# A three-helix minibinder against a Nocardioides SixA phosphatase family protein

The starting design was a 63-residue minibinder that lay with its second and third helices against a SixA phosphatase family protein from unclassified Nocardioides, possibly a single domain of it.

Target sequence: EALELLTYTHDRATLAEAVRQRRRTHALVVVRHGRARARSAWRRDDAERPLLRAGEQQAERLVPLLAAYGVTRLVSSTSRRCLQTLEPYAHMTGWELETRRRLSEEGASPAGVRRVVGDALARVDHGSSLALCTHRPVLPEVFDALGLDDPGLDPGEVLVVHLRKGRVAGTERHLVR

Starting design: MKIKEIFEELLKLYERYGKEISRELWGLIFGRVYDKYRKEMDEEDYERFRKLFRKIQEESEKR

The two are predicted to dock like this:
Amino acid sequence: EALELLTYTHDRATLAEAVRQRRRTHALVVVRHGRARARSAWRRDDAERPLLRAGEQQAERLVPLLAAYGVTRLVSSTSRRCLQTLEPYAHMTGWELETRRRLSEEGASPAGVRRVVGDALARVDHGSSLALCTHRPVLPEVFDALGLDDPGLDPGEVLVVHLRKGRVAGTERHLVR
Amino acid sequence: MKIKEIFEELLKLYERYGKEISRELWGLIFGRVYDKYRKEMDEEDYERFRKLFRKIQEESEKR
């Protein structure tokens, strides 16, 4: 039977639960880029500093996570390590990987980050689920703009912010190892 | 399970339950197939996988 493609009971229970779902929140998924080369070990432009292999593996493991939350909009800083973190999902889906310099360490400012987050919230309020990938020093301003305490995300970790009618309905934290 | 059989099973699932399966659940299903089988897909198989995902998602938007 078609459900046997999901080869264990948990998948079938998840399918049944999703079929019964009637109401949705939309998600803003806040992503800290995966593990990157240490800055002390990198002698080129910091914006080009790439993920380590462990970070690349985190990016791959984000694919099923972002898919499960129905993410169709992808917004990254201009830094290679953030782009790399979202790239496997963007490639699988074909969703556009948008960039904002204001999410990079080099281009961030309180006003700029608030503008990017405000735009993201408006898109989520209009029915999109969106992933936003940025850096440790930028995240405090992102969470401030969301009206949330900063959870202290580790590399490759995400906070899923569920929104309903413009309000935070809940959050979920995932560490992608 | 062979990649061809996975595609057949995804199509059967869509035919039987497509109207009942949410966009999020399709994402979960495709995400799990990716997680388990991506490394076994050659470029042709992966391209077919991506196209099937887009087709299902586009048809979901018409509902």

Along binder helix 2, L25 rested on target L15 and A18, L28 on A68 and D35 on P64, while E24 formed a salt bridge with target R24 and Y34 hydrogen-bonded to target E60. In helix 3, Y46, F49, R50 and F53 covered target H91, M92, T93 and W95. All structures and all changes in binding described here were computed, and none was checked by measurement.

Each step mutated the incumbent, the best design up to that point. Mutations always refer to the binder.

## Helices 1 and 3

Step 1 combined M1Q and K12I, replacing residues that had no steady contact with the target. The variant scored about level with the incumbent and was not kept. Neither new side chain engaged the target, which probably explained the indifference.

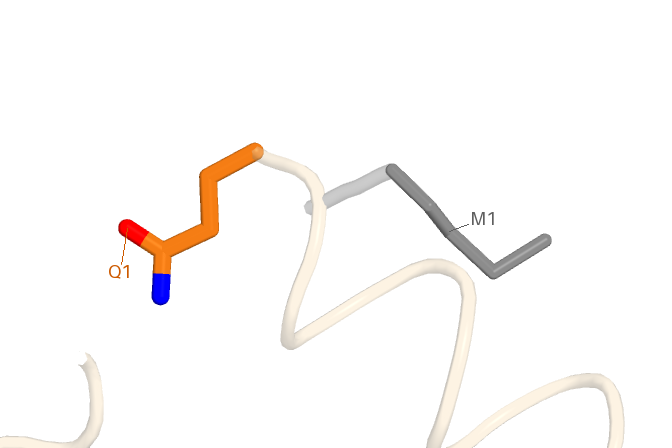
The M1Q site, with the old side chain gray and the new one orange; target residues, blue in the close-ups, are too distant to appear. The close-ups each come from a single predicted structure, whose polar contacts are dashed; the text goes by what most predictions agree on, which may be fewer bonds.

Step 2 made R54Q in helix 3, where arginine only grazed target T93 and G94. The calculation favored it, and it became the incumbent. Glutamine settled against T93, suggesting that a shorter, neutral side chain fitted this edge better.

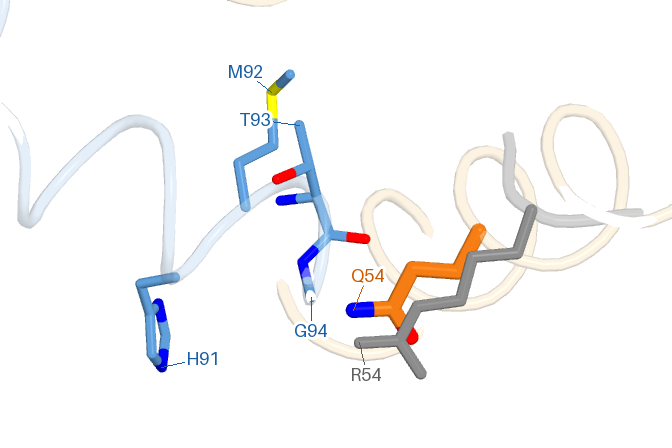
R54Q beside target H91, M92, T93 and G94.

Step 3 paired R50Q with F53Y. R50 had lain against target H91 and M92 and hydrogen-bonded to the H91 backbone, while F53 rested on T93. The pair scored far below the incumbent. No reliable placement emerged, and the loss could not be divided between the mutations.

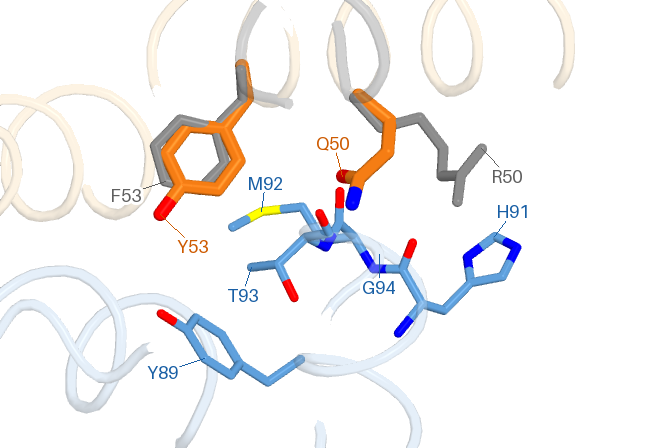
F53Y and R50Q laid onto the earlier pose, near target Y89 and H91 to G94.

In step 4, Y46L replaced the tyrosine lying against target H91. This was strongly disfavored by the calculation. Leucine still reached H91, but the binder shifted: Y34 exchanged its hydrogen bond to target E60 for one to H91 and left V63, and D35 came off P64. In this background, the larger ring may have helped keep helix 2 seated.

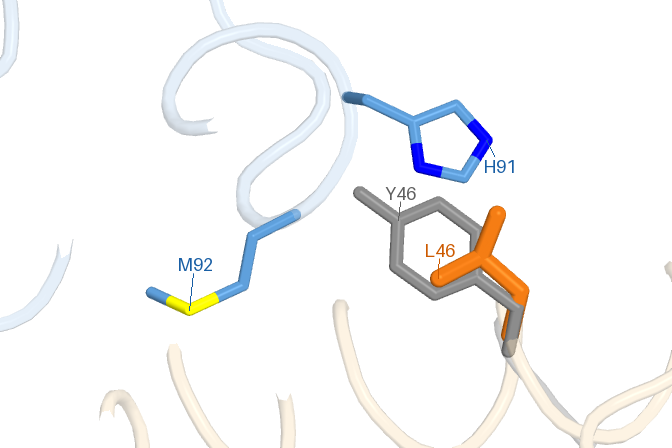
Y46L beside target H91 and M92.

Step 5 tried E9Q with R50Q. Binder E9 touched target L5 and sat near the like charge of target E1, while R50 held H91 and M92. The result fell far below the incumbent, with no dependable pose. Any relief of charge repulsion was evidently not enough to carry the pair.

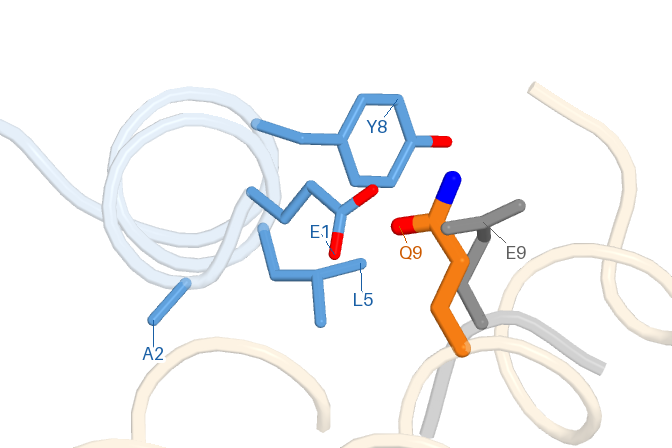
E9Q near target E1, A2, L5 and Y8.

Step 6 isolated R50Q, again replacing the arginine against target H91 and M92. It scored below the incumbent, though less severely than either pair. Glutamine hydrogen-bonded to H91 and touched M92, but the pose moved and binder L25 lost target L15. Arginine's long chain, which had also lain along H91, seemed to supply something that hydrogen bonds alone did not.

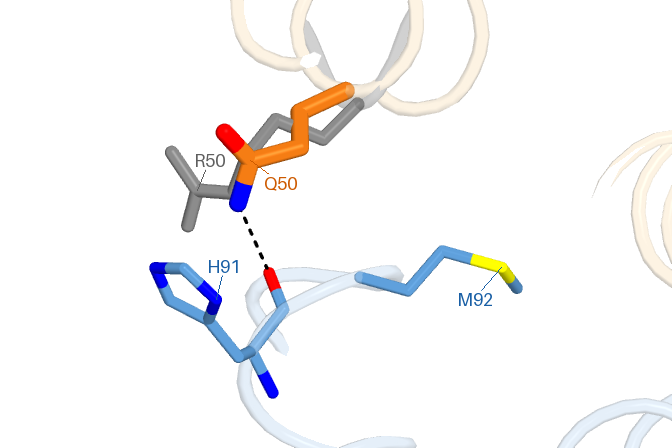
R50Q beside target H91 and M92.

Step 7 joined K12I, at a position without steady contacts, to Y46W, at the tyrosine against target H91. The calculation strongly disfavored the combination. Tryptophan kept the H91 contact, but the binder shifted, pulling D35 off target P64 and Q54 off T93. Since K12I had appeared harmless in step 1, the bulky indole was the likelier cause.

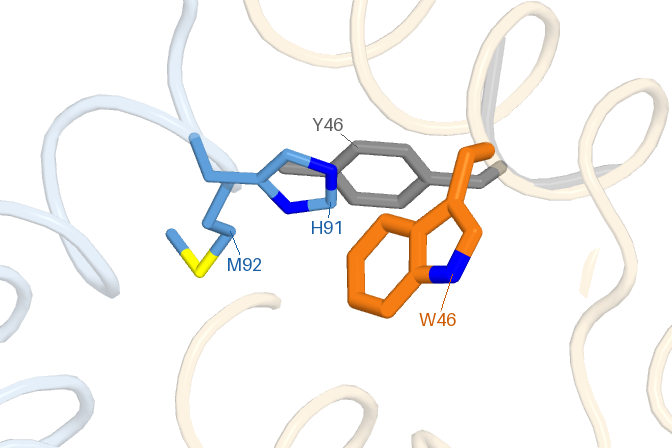
Y46W beside target H91 and M92.

Step 8 introduced Y17L and F53K. Y17 had no steady target partner, whereas F53 leaned on target T93. This variant scored far below the incumbent. It adopted a different pose, with L17 against target E60 and R61 and K53 making no lasting contact. Trading a hydrophobic ring for a charge may have removed an anchor, although neither mutation was tested alone.

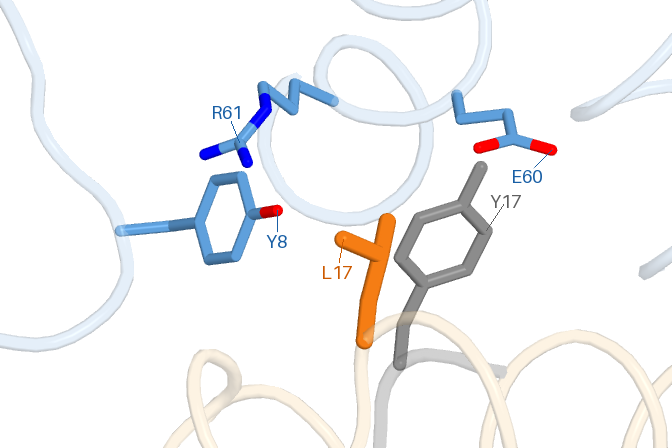
Y17L near target Y8, E60 and R61.

## Helix 2 and the target surface around P64

Step 9 added a methyl group with G31A, where glycine lightly brushed target P64 and A67. The calculation strongly disfavored it. Alanine pressed against P64 and the pose shifted, as though the helices approached too closely to admit a side chain.

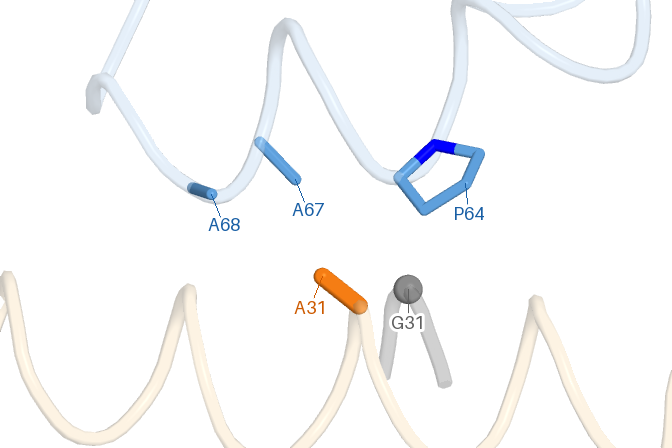
G31A facing target P64, A67 and A68.

Step 10 put G31L at the same glycine opposite target P64 and A67. It too scored far below the incumbent. The binder could not be placed reliably, consistent with a lack of room.

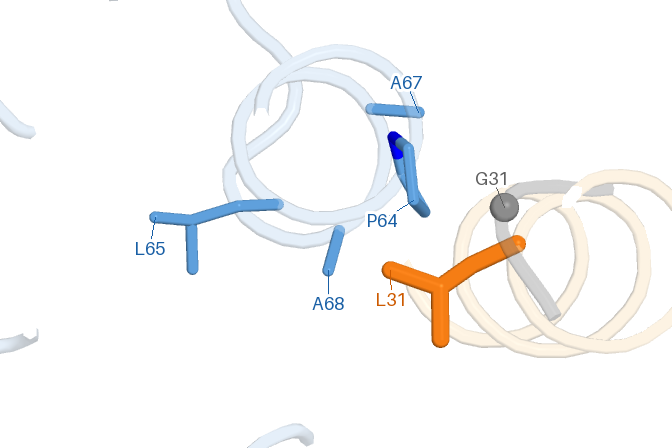
G31L facing target P64, L65, A67 and A68.

Step 11 combined R23D and Y34V. R23 only skimmed target T72, while Y34 hydrogen-bonded to target E60 and covered V63 and M92. The pair was heavily disfavored and yielded no trustworthy pose. Valine could supply neither tyrosine's reach nor its hydroxyl, but the charge reversal at position 23 may also have contributed.

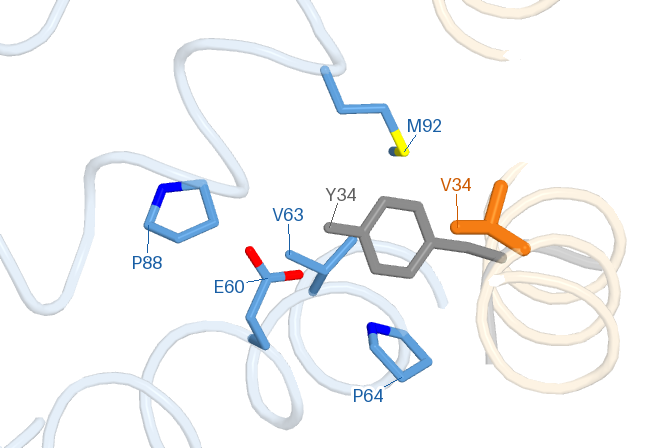
Y34V laid onto the earlier pose, among target E60, V63, P64, P88 and M92.

Step 12 made D35L and Q57H, where D35 had rested on target P64 and Q57, in helix 3, on target W95. The pair scored above the incumbent and replaced it. L35 spread across target E60, V63 and P64, and H57 reached G70 and T72 as well as W95. The pose shifted, with binder Y34 now hydrogen-bonding to H91 instead of E60. Leucine plausibly suited the nonpolar V63 and P64 and removed a negative charge near E60, but either mutation could have supplied the gain.

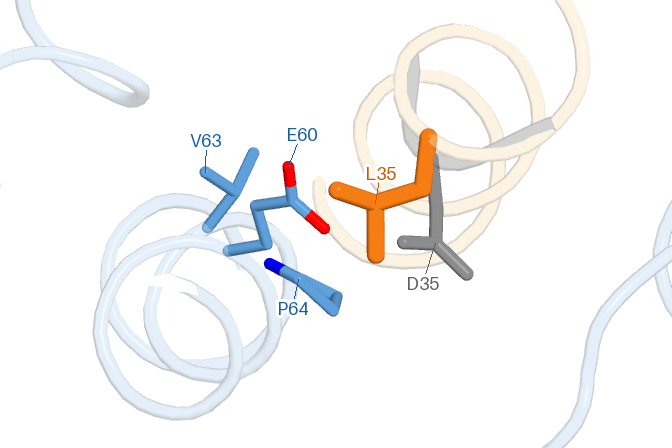
D35L against target E60, V63 and P64.

In step 13, F30N replaced a phenylalanine in marginal contact with target M92. The calculation strongly disfavored the change. Asparagine touched M92 just as faintly, so the contacts did not explain the loss. The ring may have supported the binder's own fold.

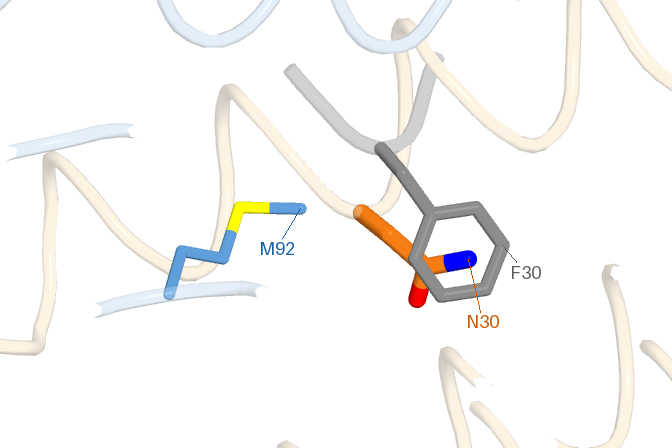
F30N near target M92.

Step 14 made G27L and G31K. G27 lay just within reach of target P64, A67 and A68, and G31 of V63, P64 and M92. The variant landed far below the incumbent and had no credible pose. Crowding again seemed likely, though the earlier results at position 31 meant that G27L could not be judged separately.

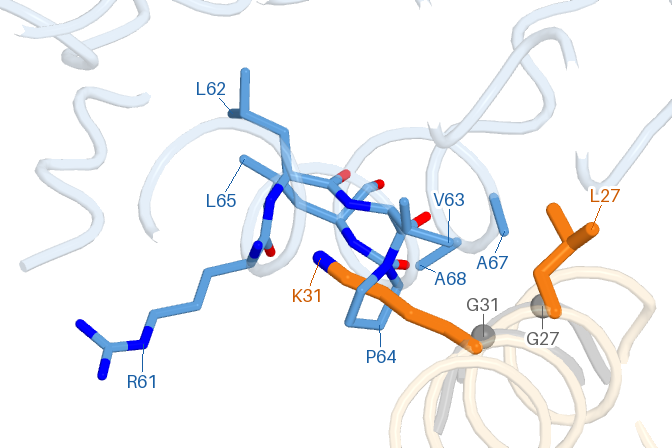
G31K and G27L laid onto the earlier pose, facing target R61 to L65, A67 and A68.

## Helix 3 and the end of helix 2

Step 15 paired F49M with R50Q. F49 rested on target M92, and R50 now lay on M92 and T93. The calculation strongly disfavored the pair. The binder took a different pose, with M49 on target P64 and Q50 hydrogen-bonded to the E60 backbone. Both had left the M92 patch, but the earlier cost of R50Q left the effect of F49M uncertain.

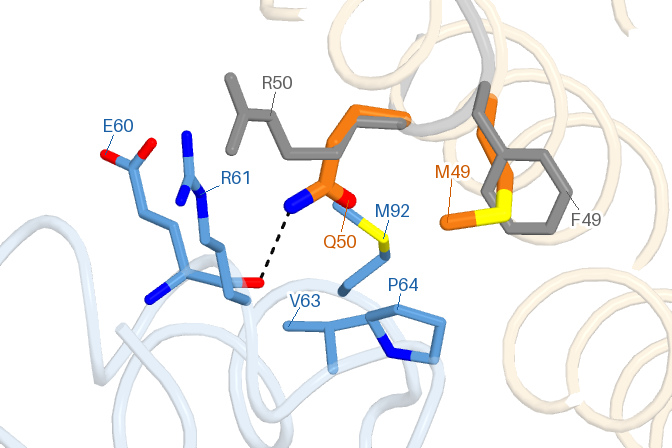
R50Q and F49M near target E60, R61, V63, P64 and M92.

Step 16 tested R50Y at that same arginine against target M92 and T93. It scored far below the incumbent. Tyrosine met V63 and M92 in a different pose. Together with the glutamine variants, this suggested that arginine's length, flexibility and charge were hard to replace.

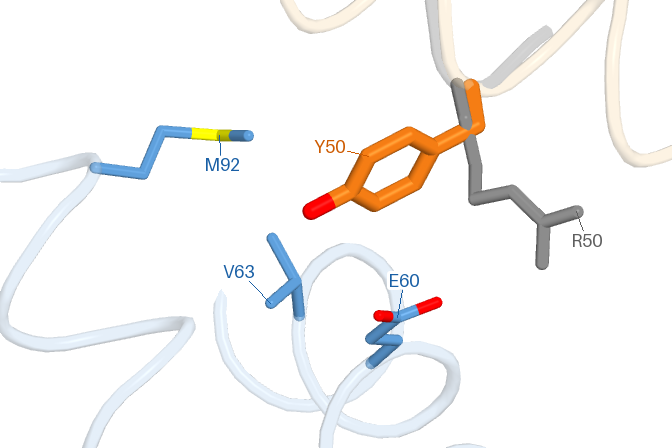
R50Y near target E60, V63 and M92.

Step 17 returned to Y46L, with the tyrosine still against target H91 but the binder now carrying L35 and H57. This time the calculation favored it, and it became the incumbent. Leucine kept the H91 contact and the pose held, although binder E24 lost touch with target A68. The contacts offered no clear source for the gain. Perhaps the seating adopted in step 12, with Y34 already bonded to H91, no longer needed a ring at position 46.

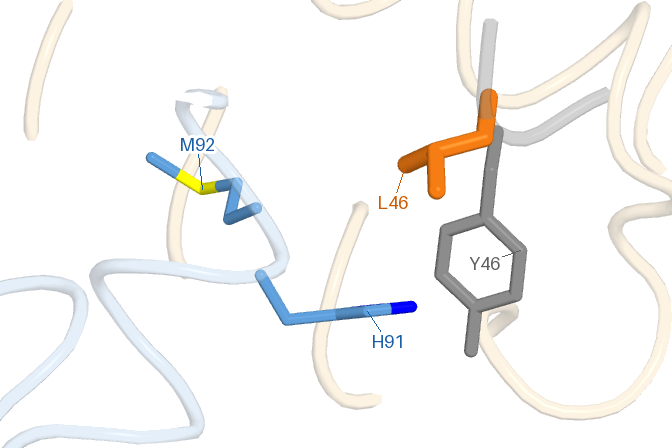
Y46L next to target H91 and M92.

Step 18 made Q54K, where glutamine hydrogen-bonded to the backbone of target T93 and lay against W95. The calculation showed no real preference, so Q54 stayed. Lysine reproduced both interactions, suggesting that either flexible hydrogen-bond donor could serve.

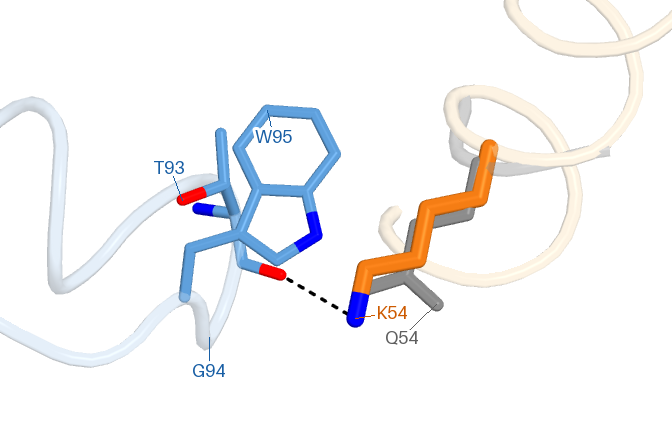
Q54K beside target T93, G94 and W95.

Step 19 made R38K in helix 2, where arginine lay against target E60 and formed a salt bridge with it. The variant scored about the same as the incumbent and was not carried forward. Lysine preserved the salt bridge, probably the feature that mattered.

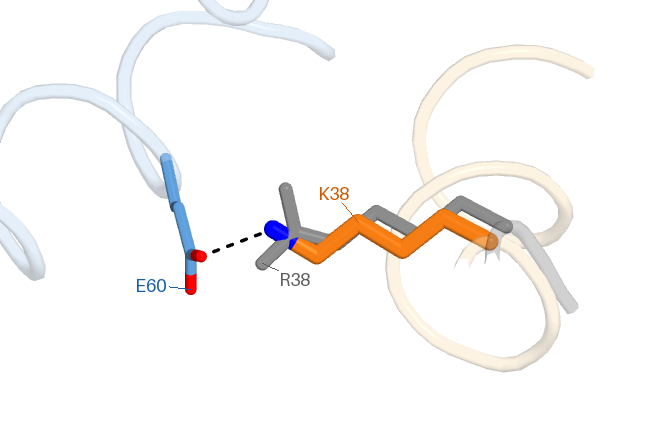
R38K beside target E60.

## The interface as a whole

The best design came from step 17 and carried D35L, Y46L, R54Q and Q57H. It scored far above the starting design, with a confidently predicted interface.

Final design: MKIKEIFEELLKLYERYGKEISRELWGLIFGRVYLKYRKEMDEEDLERFRKLFQKIHEESEKR

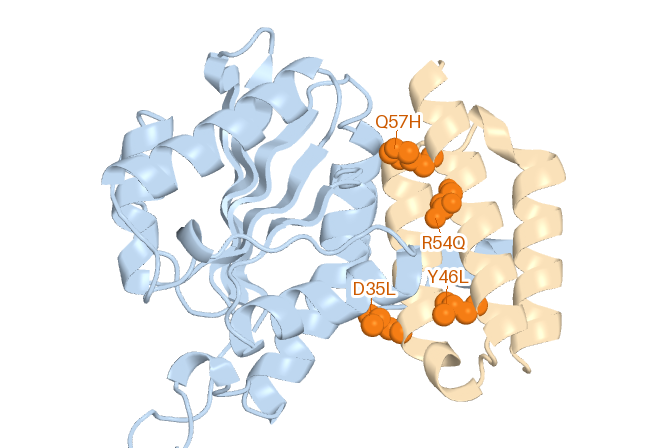
The final complex, with the target pale blue, the binder pale orange and side chains changed from the start as orange spheres.

The predictions favored a helix 2 that lay close over target P64, with glycine at binder position 31, where even alanine was costly, and possibly at 27. Nonpolar side chains flanked this close approach: L25 and L28 met target L15, though they were never varied, and L35, gained together with H57, covered V63 and P64. Binder Y34 bridged target H91 and M92, and either arginine or lysine at position 38 could pair with target E60.

On helix 3, the predictions favored arginine at position 50 against the target's H91 to G94 stretch, and glutamine or lysine at 54 to bond with the T93 backbone. F49 and F53 covered M92 and T93, although their replacements were tested only in pairs. Leucine at position 46 was preferred only once L35 and H57 were present. The changes to avoid, by these calculations, were added bulk at 31, glutamine or tyrosine at 50, probably tryptophan at 46, and asparagine in place of F30, however little that ring touched the target.